Side-chain changes in a minibinder against a DUF4352 domain-containing protein

The starting design was a 69-residue minibinder that lay against the β-strands of its target, a DUF4352 domain-containing protein, using two helices and a strand of its own. All structures and binding effects described here were computed rather than measured.

Target sequence: MVFFKYFSVSGQANKEKLDDGLQSTAAEKKRLISVLIQVDGYANNKIVGYHETTKVFEIPDSLIDTPANTGSTNQQYSFNRLNEIPVGIDMPVGTTFKVGIVCGATAKNITGAYMYEVIE

Starting design: MSLEEIALEFMRYLMSNGDEDAERFANMTIKVNGDTVSVEFDDDDDDAERAEEILEELNEFIDERMEDS

In silico complex, binder last:
């Protein structure tokens, strides 16, 4: 049984912006399988993922896929670009995983989903 | 192609619009349970029509891919 929780994060210049995240609860203890991710453009920004305060990944935006049907149509499915970031962690009850974007001078947005399962 | 793989492709299809449709999909969860799918939103009754519309799109997406398997 697999779940996909949609997220969208609007970046902000010179700031780190995080999604509200995926929470593991007593009712639904979660295992985060992966993060599906796209960025709306490249500006030397960074894609981050945190389990609580621990940075699990920090990836340059140039390695992430983009929905560039108008500007970079062939880049959408490049062999060298990620559209899914494997994570593979069991989340203790009461913890939260958050994805986000750290922007320099030019803000960009990310969209995606947390792909997870419920474990007991 | 499994139902889980089809649902993943559907998520990628939704994401391809970037943030233009972010409000439509805000707080949405898609659940895949064996041979069934459902669309849920975090909170309330105001989203029932939106969930039904998205679920209809998802079921069409599944039907197109399952007929060729």
């Amino acid at each position: 049984m697999v779940f996909f929780k949609y997220f969208s994060v609007s970046g902000q210049a010179n700031k780190e912006k995080l999604d509200d995240g995926l929470q593991s609860t007593a009712a639904e203890k979660k295992r985060l399988i992966s993060v599906l991710i796209q960025v709306d453009g490249y500006a030397n920004n960074k894609i981050v993922g945190y389990h609580e305060t621990t940075k699990v990944f920090e990836i340059p935006d140039s390695l992430i896929d983009t929905p560039a049907n108008t500007g970079s149509t062939n880049q959408q499915y490049s062999f060298n670009r990620l559209n899914e970031i494997p994570v593979g962690i069991d989340m203790p009850v009461g913890t939260t995983f958050k994805v986000g974007i750290v922007c320099g001078a030019t803000a960009k947005n990310i969209t995606g989903a947390y792909m997870y399962e419920v474990i007991e | 192609m499994s139902l889980e793989e089809i649902a993943l492709e559907f998520m990628r299809y939704l994401m391809s619009n970037g943030d233009e449709d972010a409000e439509r999909f805000a707080n949405m969860t898609i659940k895949v349970n064996g041979d069934t799918v459902s669309v849920e939103f975090d909170d309330d009754d105001d989203d029932a029509e939106r969930a039904e519309e998205i679920l209809e799109e998802l079921n069409e997406f599944i039907d197109e891919r399952m007929e060729d398997s």

The binder's first strand paired with the target's N-terminal strand, with backbone hydrogen bonds from Met28, Ile30 and Val32 to target Tyr6, Phe4 and Val2, respectively. In the binder's first helix, Ala7, Leu8 and Met11 gathered around target Phe4, while Met15 rested on target Leu36, Ile37, Gln38 and Gly112.

Our model suggested that Asp19→Leu/Val32→Leu severely hindered recognition of the target. Asp19, in the binder's second helix, had hydrogen-bonded to target Asn109 near the like-charged Asp40, and binder Val32 had been part of the strand pairing. The design could not be placed reliably, leaving the role of each change unclear.

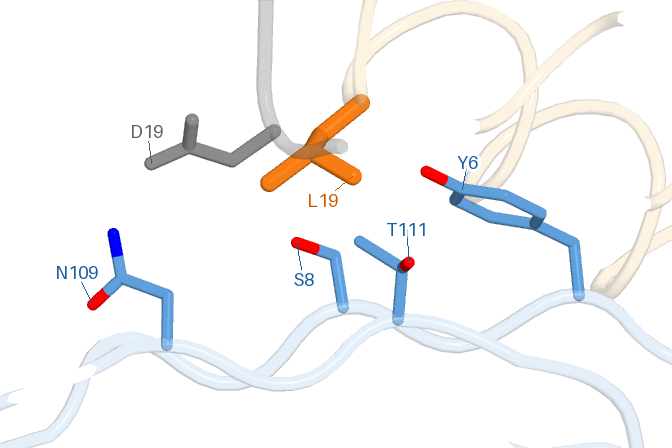
Asp19→Leu overlaid on the earlier pose near target Tyr6, Ser8, Asn109 and Thr111, with the old side chain gray, the new one orange and target residues blue. In every panel, a dashed line is a polar contact in that particular model; the discussion ignores those that don't recur across predictions.

With Lys31→Arg, recognition was predicted to continue essentially unaltered. Both long, positive side chains lay against target Met1 and Phe3 from the binder's strand. Lys31 was kept.

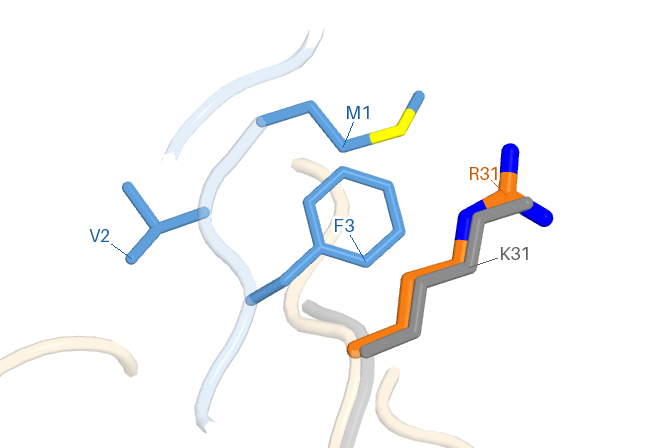
Lys31→Arg beside target Met1, Val2 and Phe3.

Carrying Met28→Phe/Val32→Ile, the binder was expected to attach far less firmly. Both positions belonged to the paired strand, where Met28 also leaned on target Tyr6. Extra bulk may have disturbed the pairing, but no dependable complex emerged to show it.

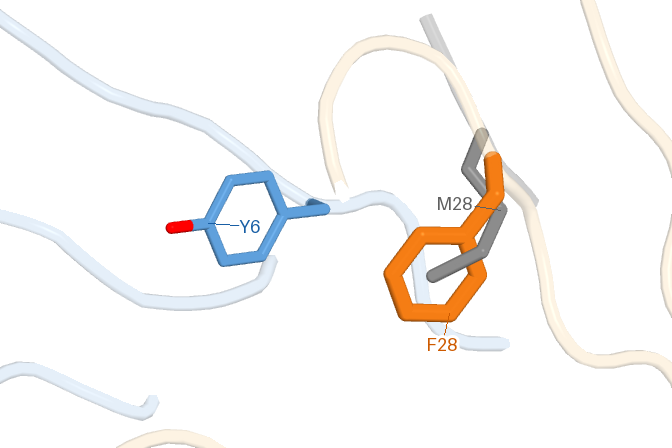
Met28→Phe beside target Tyr6.

When Phe25→Tyr was applied, modelled binding strengthened, and this design became the current lead. Either ring reached from the second helix to target Tyr6. Tyrosine kept the aromatic packing and added a hydroxyl, though no new contact accounted for the gain.

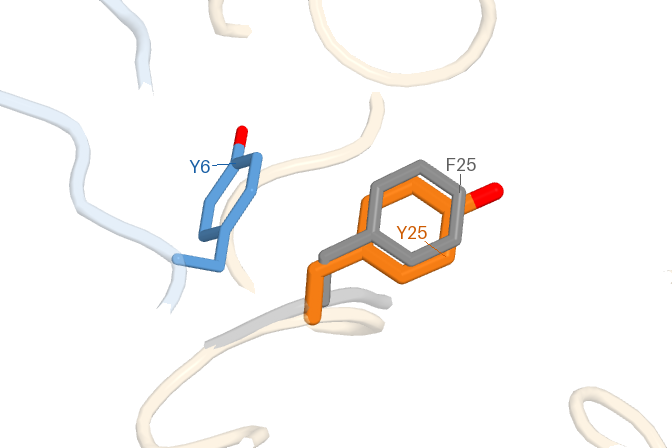
Phe25→Tyr beside target Tyr6.

In the presence of Ile30→Ser, predicted binding appeared greatly diminished. Ile30 had met target Phe4 through both backbone and side chain, whereas the serine design found no convincing placement. A small polar residue probably gave the paired strand too little hydrophobic support.

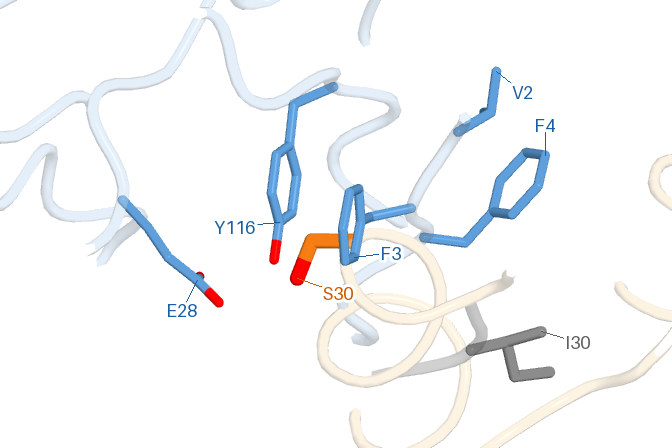
Ile30→Ser overlaid on the earlier pose near target Val2, Phe3, Phe4 and Tyr116.

The model indicated that Ala7→Trp sharply impaired recognition. Ala7 had sat directly against target Phe4, and with tryptophan the binder's position became uncertain. The indole was probably too large for that space.

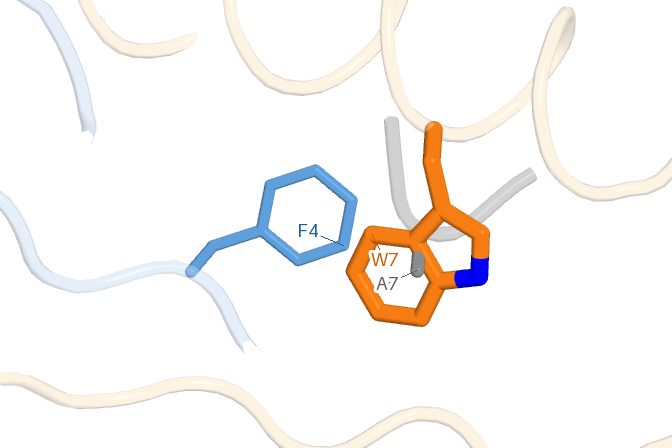
Ala7→Trp beside target Phe4.

After Glu4→Phe/Asp19→His, recognition was expected to stay much the same. In the first helix, the new phenylalanine kept the glutamate's contact with target Val2 and also reached target Phe4 and Met115. However, His19 gave up the hydrogen bond to target Asn109 and only grazed the surface, while binder Ala7 and Ile30 lost their packing against target Phe4. Gains and losses may have cancelled, and neither change was kept.

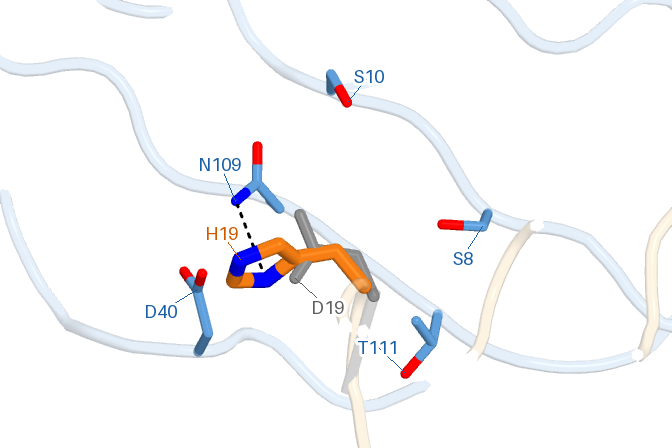
Asp19→His near target Ser8, Ser10, Asp40, Asn109 and Thr111.

Bearing Tyr25→Phe/Ile30→Val, the binder was predicted to attach much less firmly. The pair undid the earlier gain beside target Tyr6 and shortened the side chain against target Phe4. With no trustworthy bound arrangement, contacts could not explain the size of the drop.

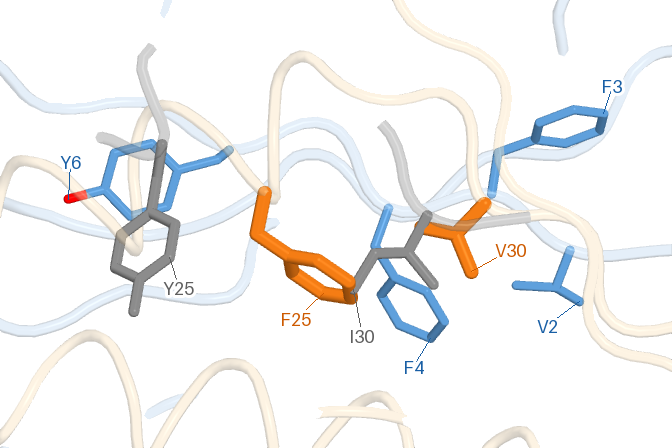
Tyr25→Phe/Ile30→Val overlaid on the earlier pose near target Val2, Phe3, Phe4 and Tyr6.

When Tyr13→Lys was introduced, computed binding persisted nearly unchanged. This first-helix position made no lasting target contact with either side chain, which likely explained why the added charge mattered little. Tyr13 stayed.

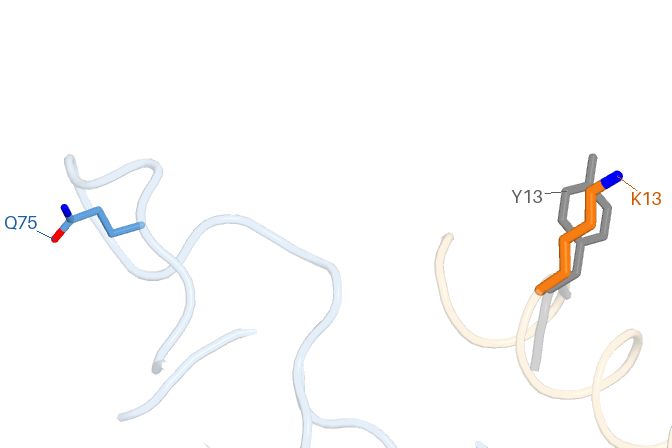
Tyr13→Lys with target Gln75.

With Arg12→Phe/Ile30→Val present, modelled binding appeared unaffected, and the current lead stood. In the first helix, Arg12 had made a hydrogen bond to target Asn83 and a salt bridge to target Glu84. Phe12 instead rested against target Leu36 and Asn83. Val30 preserved both the backbone bond and the packing with target Phe4, so valine seemed tolerable in this setting.

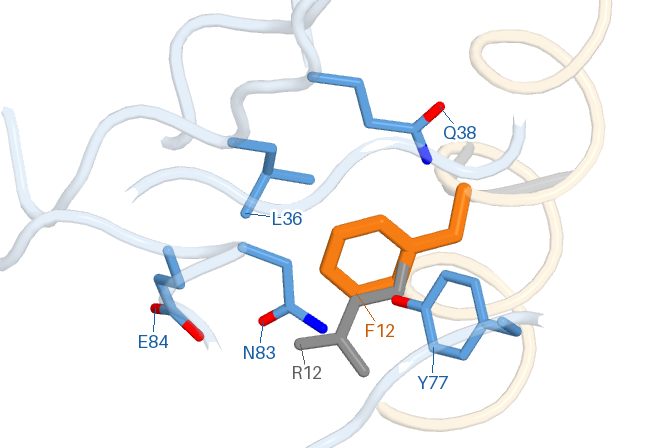
Arg12→Phe near target Leu36, Gln38, Tyr77, Asn83 and Glu84.

Our model suggested that Met28→Glu/Asn33→Met greatly hindered recognition. At opposite ends of the binder's strand, Met28 had lain against target Tyr6 and Asn33 against target Met1. Replacing a hydrophobic side chain with a charge beside the aromatic ring may have been costly, but the complex was too uncertain to assign the loss to either change.

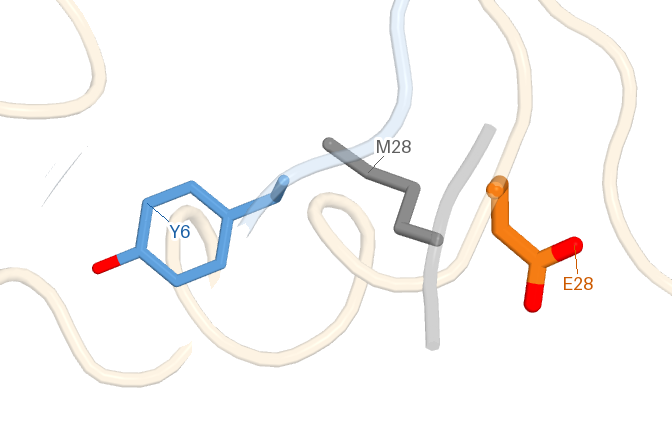
Met28→Glu beside target Tyr6.

Once Arg12→Gln was made, recognition was expected to continue about as before. Glutamine retained the hydrogen bond to target Asn83 but lost the salt bridge to target Glu84, implying that the charge pair contributed little. The change was set aside.

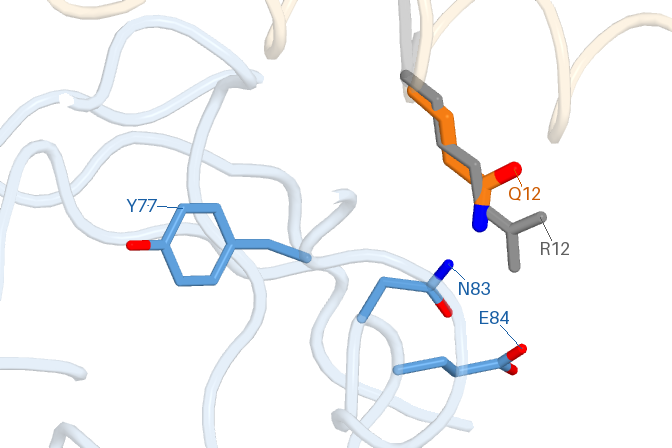
Arg12→Gln near target Tyr77, Asn83 and Glu84.

Carrying Ala7→Val/Met15→Leu, the binder was predicted to attach more firmly, and both changes joined Tyr25 in the current lead. Val7 still met target Phe4, now with a slightly larger side chain. Leu15 kept the methionine's packing against target Gln38 and Gly112 and added Tyr6 and Thr111, while giving up target Leu36, Ile37 and backbone hydrogen bonds to Gln38 and Thr111. Binder Met11 shifted from target Tyr6 to Leu36, and the binder's Ile30 side chain came away from target Phe4. The helix may have fitted the sheet more snugly, though neither change was tested alone.

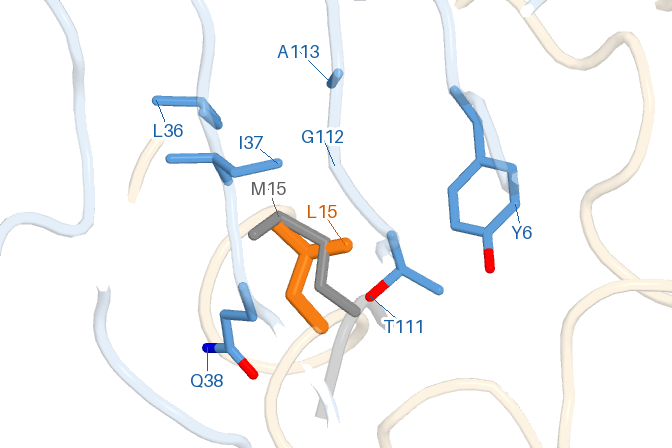
Met15→Leu among target Tyr6, Leu36, Ile37, Gln38, Thr111 and Gly112.

When Leu8→Gln/Ser16→Tyr was applied, modelled binding held roughly level. Gln8 kept the leucine's contacts with target Phe4 and Leu36, reached target Met115 and hydrogen-bonded to target Glu84. Further along the first helix, where Ser16 had only brushed the surface, Tyr16 lay along target Thr73, Asn74 and Gln75 and hydrogen-bonded to the Asn74 backbone. The cost of burying polar groups may have offset these additions, and neither change was carried forward.

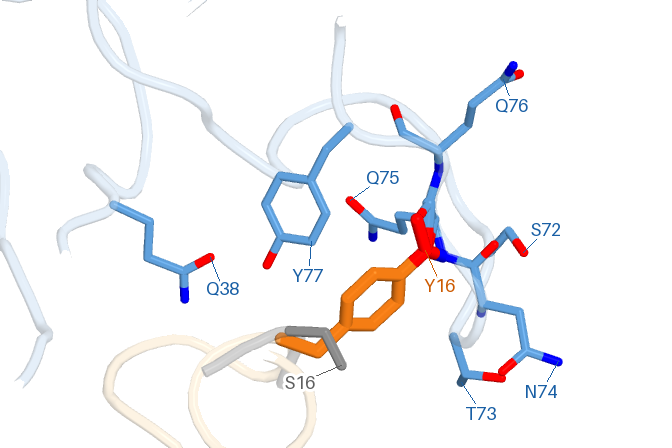
Ser16→Tyr near target Gln38, Thr73, Asn74 and Gln75.

In the presence of Leu15→Phe/Val32→Phe, computed binding appeared sharply diminished. Phe15 kept the leucine's contacts, added target Leu36 and Ala113, and made a backbone hydrogen bond to target Thr111, while Phe32 preserved the pairing with target Val2. Binder Ile30 regained its packing against target Phe4, but binder Glu4 lost target Val2. These contacts did not explain so large a drop; strain from accommodating the rings was one possibility.

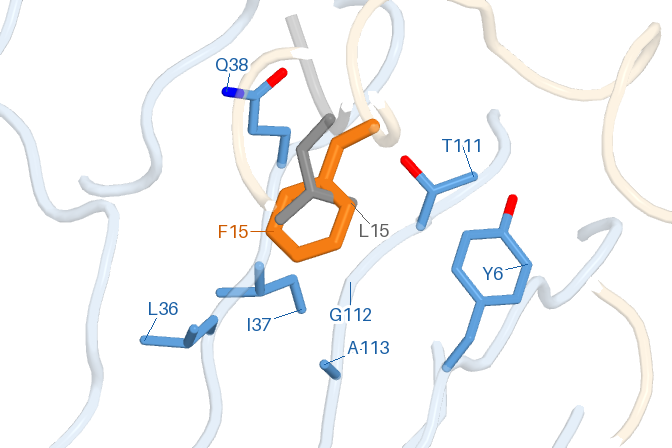
Leu15→Phe among target Tyr6, Leu36, Gln38, Thr111, Gly112 and Ala113.

The model indicated that Asp19→Leu/Asn33→Asp enhanced recognition, and this design became the current lead. Leu19 traded the hydrogen bond to target Asn109 for packing against target Ser10 and Asn109, and removed a negative charge near target Asp40. Asp33 rested on target Met1 as asparagine had, and binder Leu15 gained contact with target Leu36 and a backbone hydrogen bond to target Thr111. Relief of charge repulsion was a plausible contributor, although the two changes were not separated. The result also suggested that the earlier loss with Leu19 had depended on Val32→Leu or on the different background.

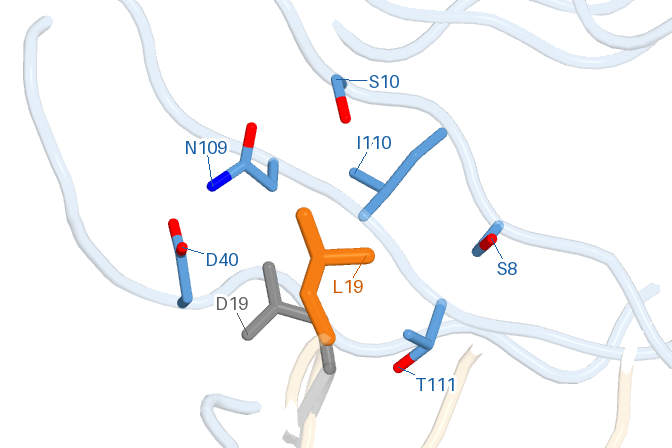
Asp19→Leu near target Ser8, Ser10, Asp40, Asn109 and Thr111.

With Arg12→Phe/Ile30→Val made on this new lead, recognition was predicted to continue largely unaltered. Arg12 by then only leaned on target Asn83, and phenylalanine again added target Leu36. Both isoleucine and valine at position 30 held the backbone bond to target Phe4. The extra packing apparently offered little, and the current lead stood.

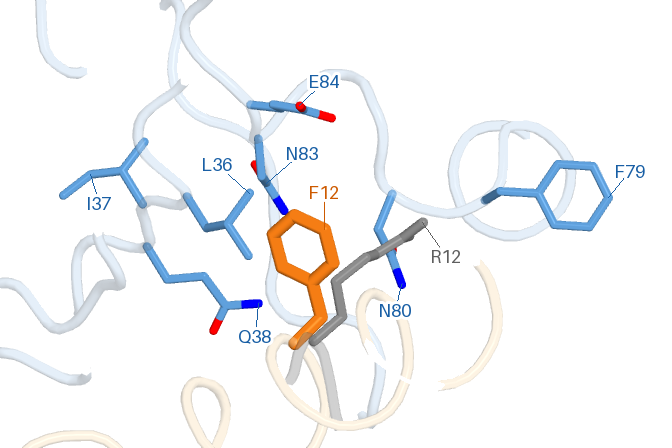
Arg12→Phe near target Leu36, Gln38, Phe79, Asn83 and Glu84.

Bearing Arg12→Met/Ile30→Leu, the binder was expected to attach with about equal firmness. Met12 kept the contact with target Asn83 and added packing against target Leu36 and a backbone hydrogen bond to target Gln38. Leu30 maintained the strand pairing and restored side-chain contact with target Phe4, while binder Met11 reached target Ala113. The added contacts brought no clear predicted benefit, and neither change was kept.

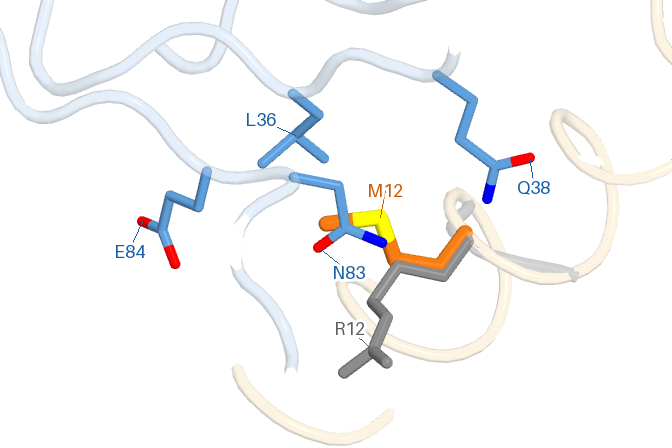
Arg12→Met near target Leu36, Gln38, Asn83 and Glu84.

The best design overall carried Ala7→Val/Met15→Leu/Asp19→Leu/Phe25→Tyr/Asn33→Asp. It was predicted to bind far better than the starting design, with a confidently modelled interface.

Final design: MSLEEIVLEFMRYLLSNGLEDAERYANMTIKVDGDTVSVEFDDDDDDAERAEEILEELNEFIDERMEDS

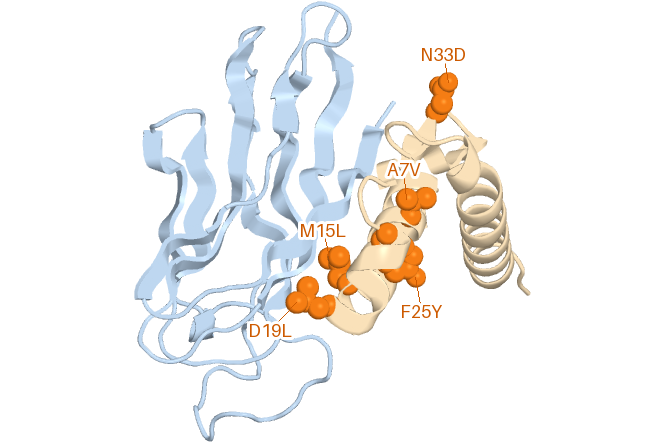
The whole final complex, with the target pale blue, the binder pale orange and the side chains that differ from the start as orange spheres.

Taken together, the predictions favored a binder whose strand paired with target Val2, Phe4 and Tyr6 and whose helices covered the neighbouring sheet with medium-sized hydrophobic side chains. On the binder's strand, this meant Met28, Val32 and an aliphatic residue at position 30, where leucine or valine could replace isoleucine in designs that retained Tyr25. In the helices, it meant Val7, Leu8 and Met11 around target Phe4, Leu15 against the sheet, an uncharged Leu19 beside target Ser10 and Asn109, and Tyr25 on target Tyr6. Of the retained changes, only Phe25→Tyr was shown to improve the prediction by itself.

Binder positions 12, 13 and 31 tolerated substitution, and the salt bridge to target Glu84 seemed dispensable. The predictions argued against a very large ring at position 7 and a small polar residue at position 30. They also favored leaving Met28 and Val32 alone: every design that replaced the former or enlarged the latter fared far worse, although each carried a second change.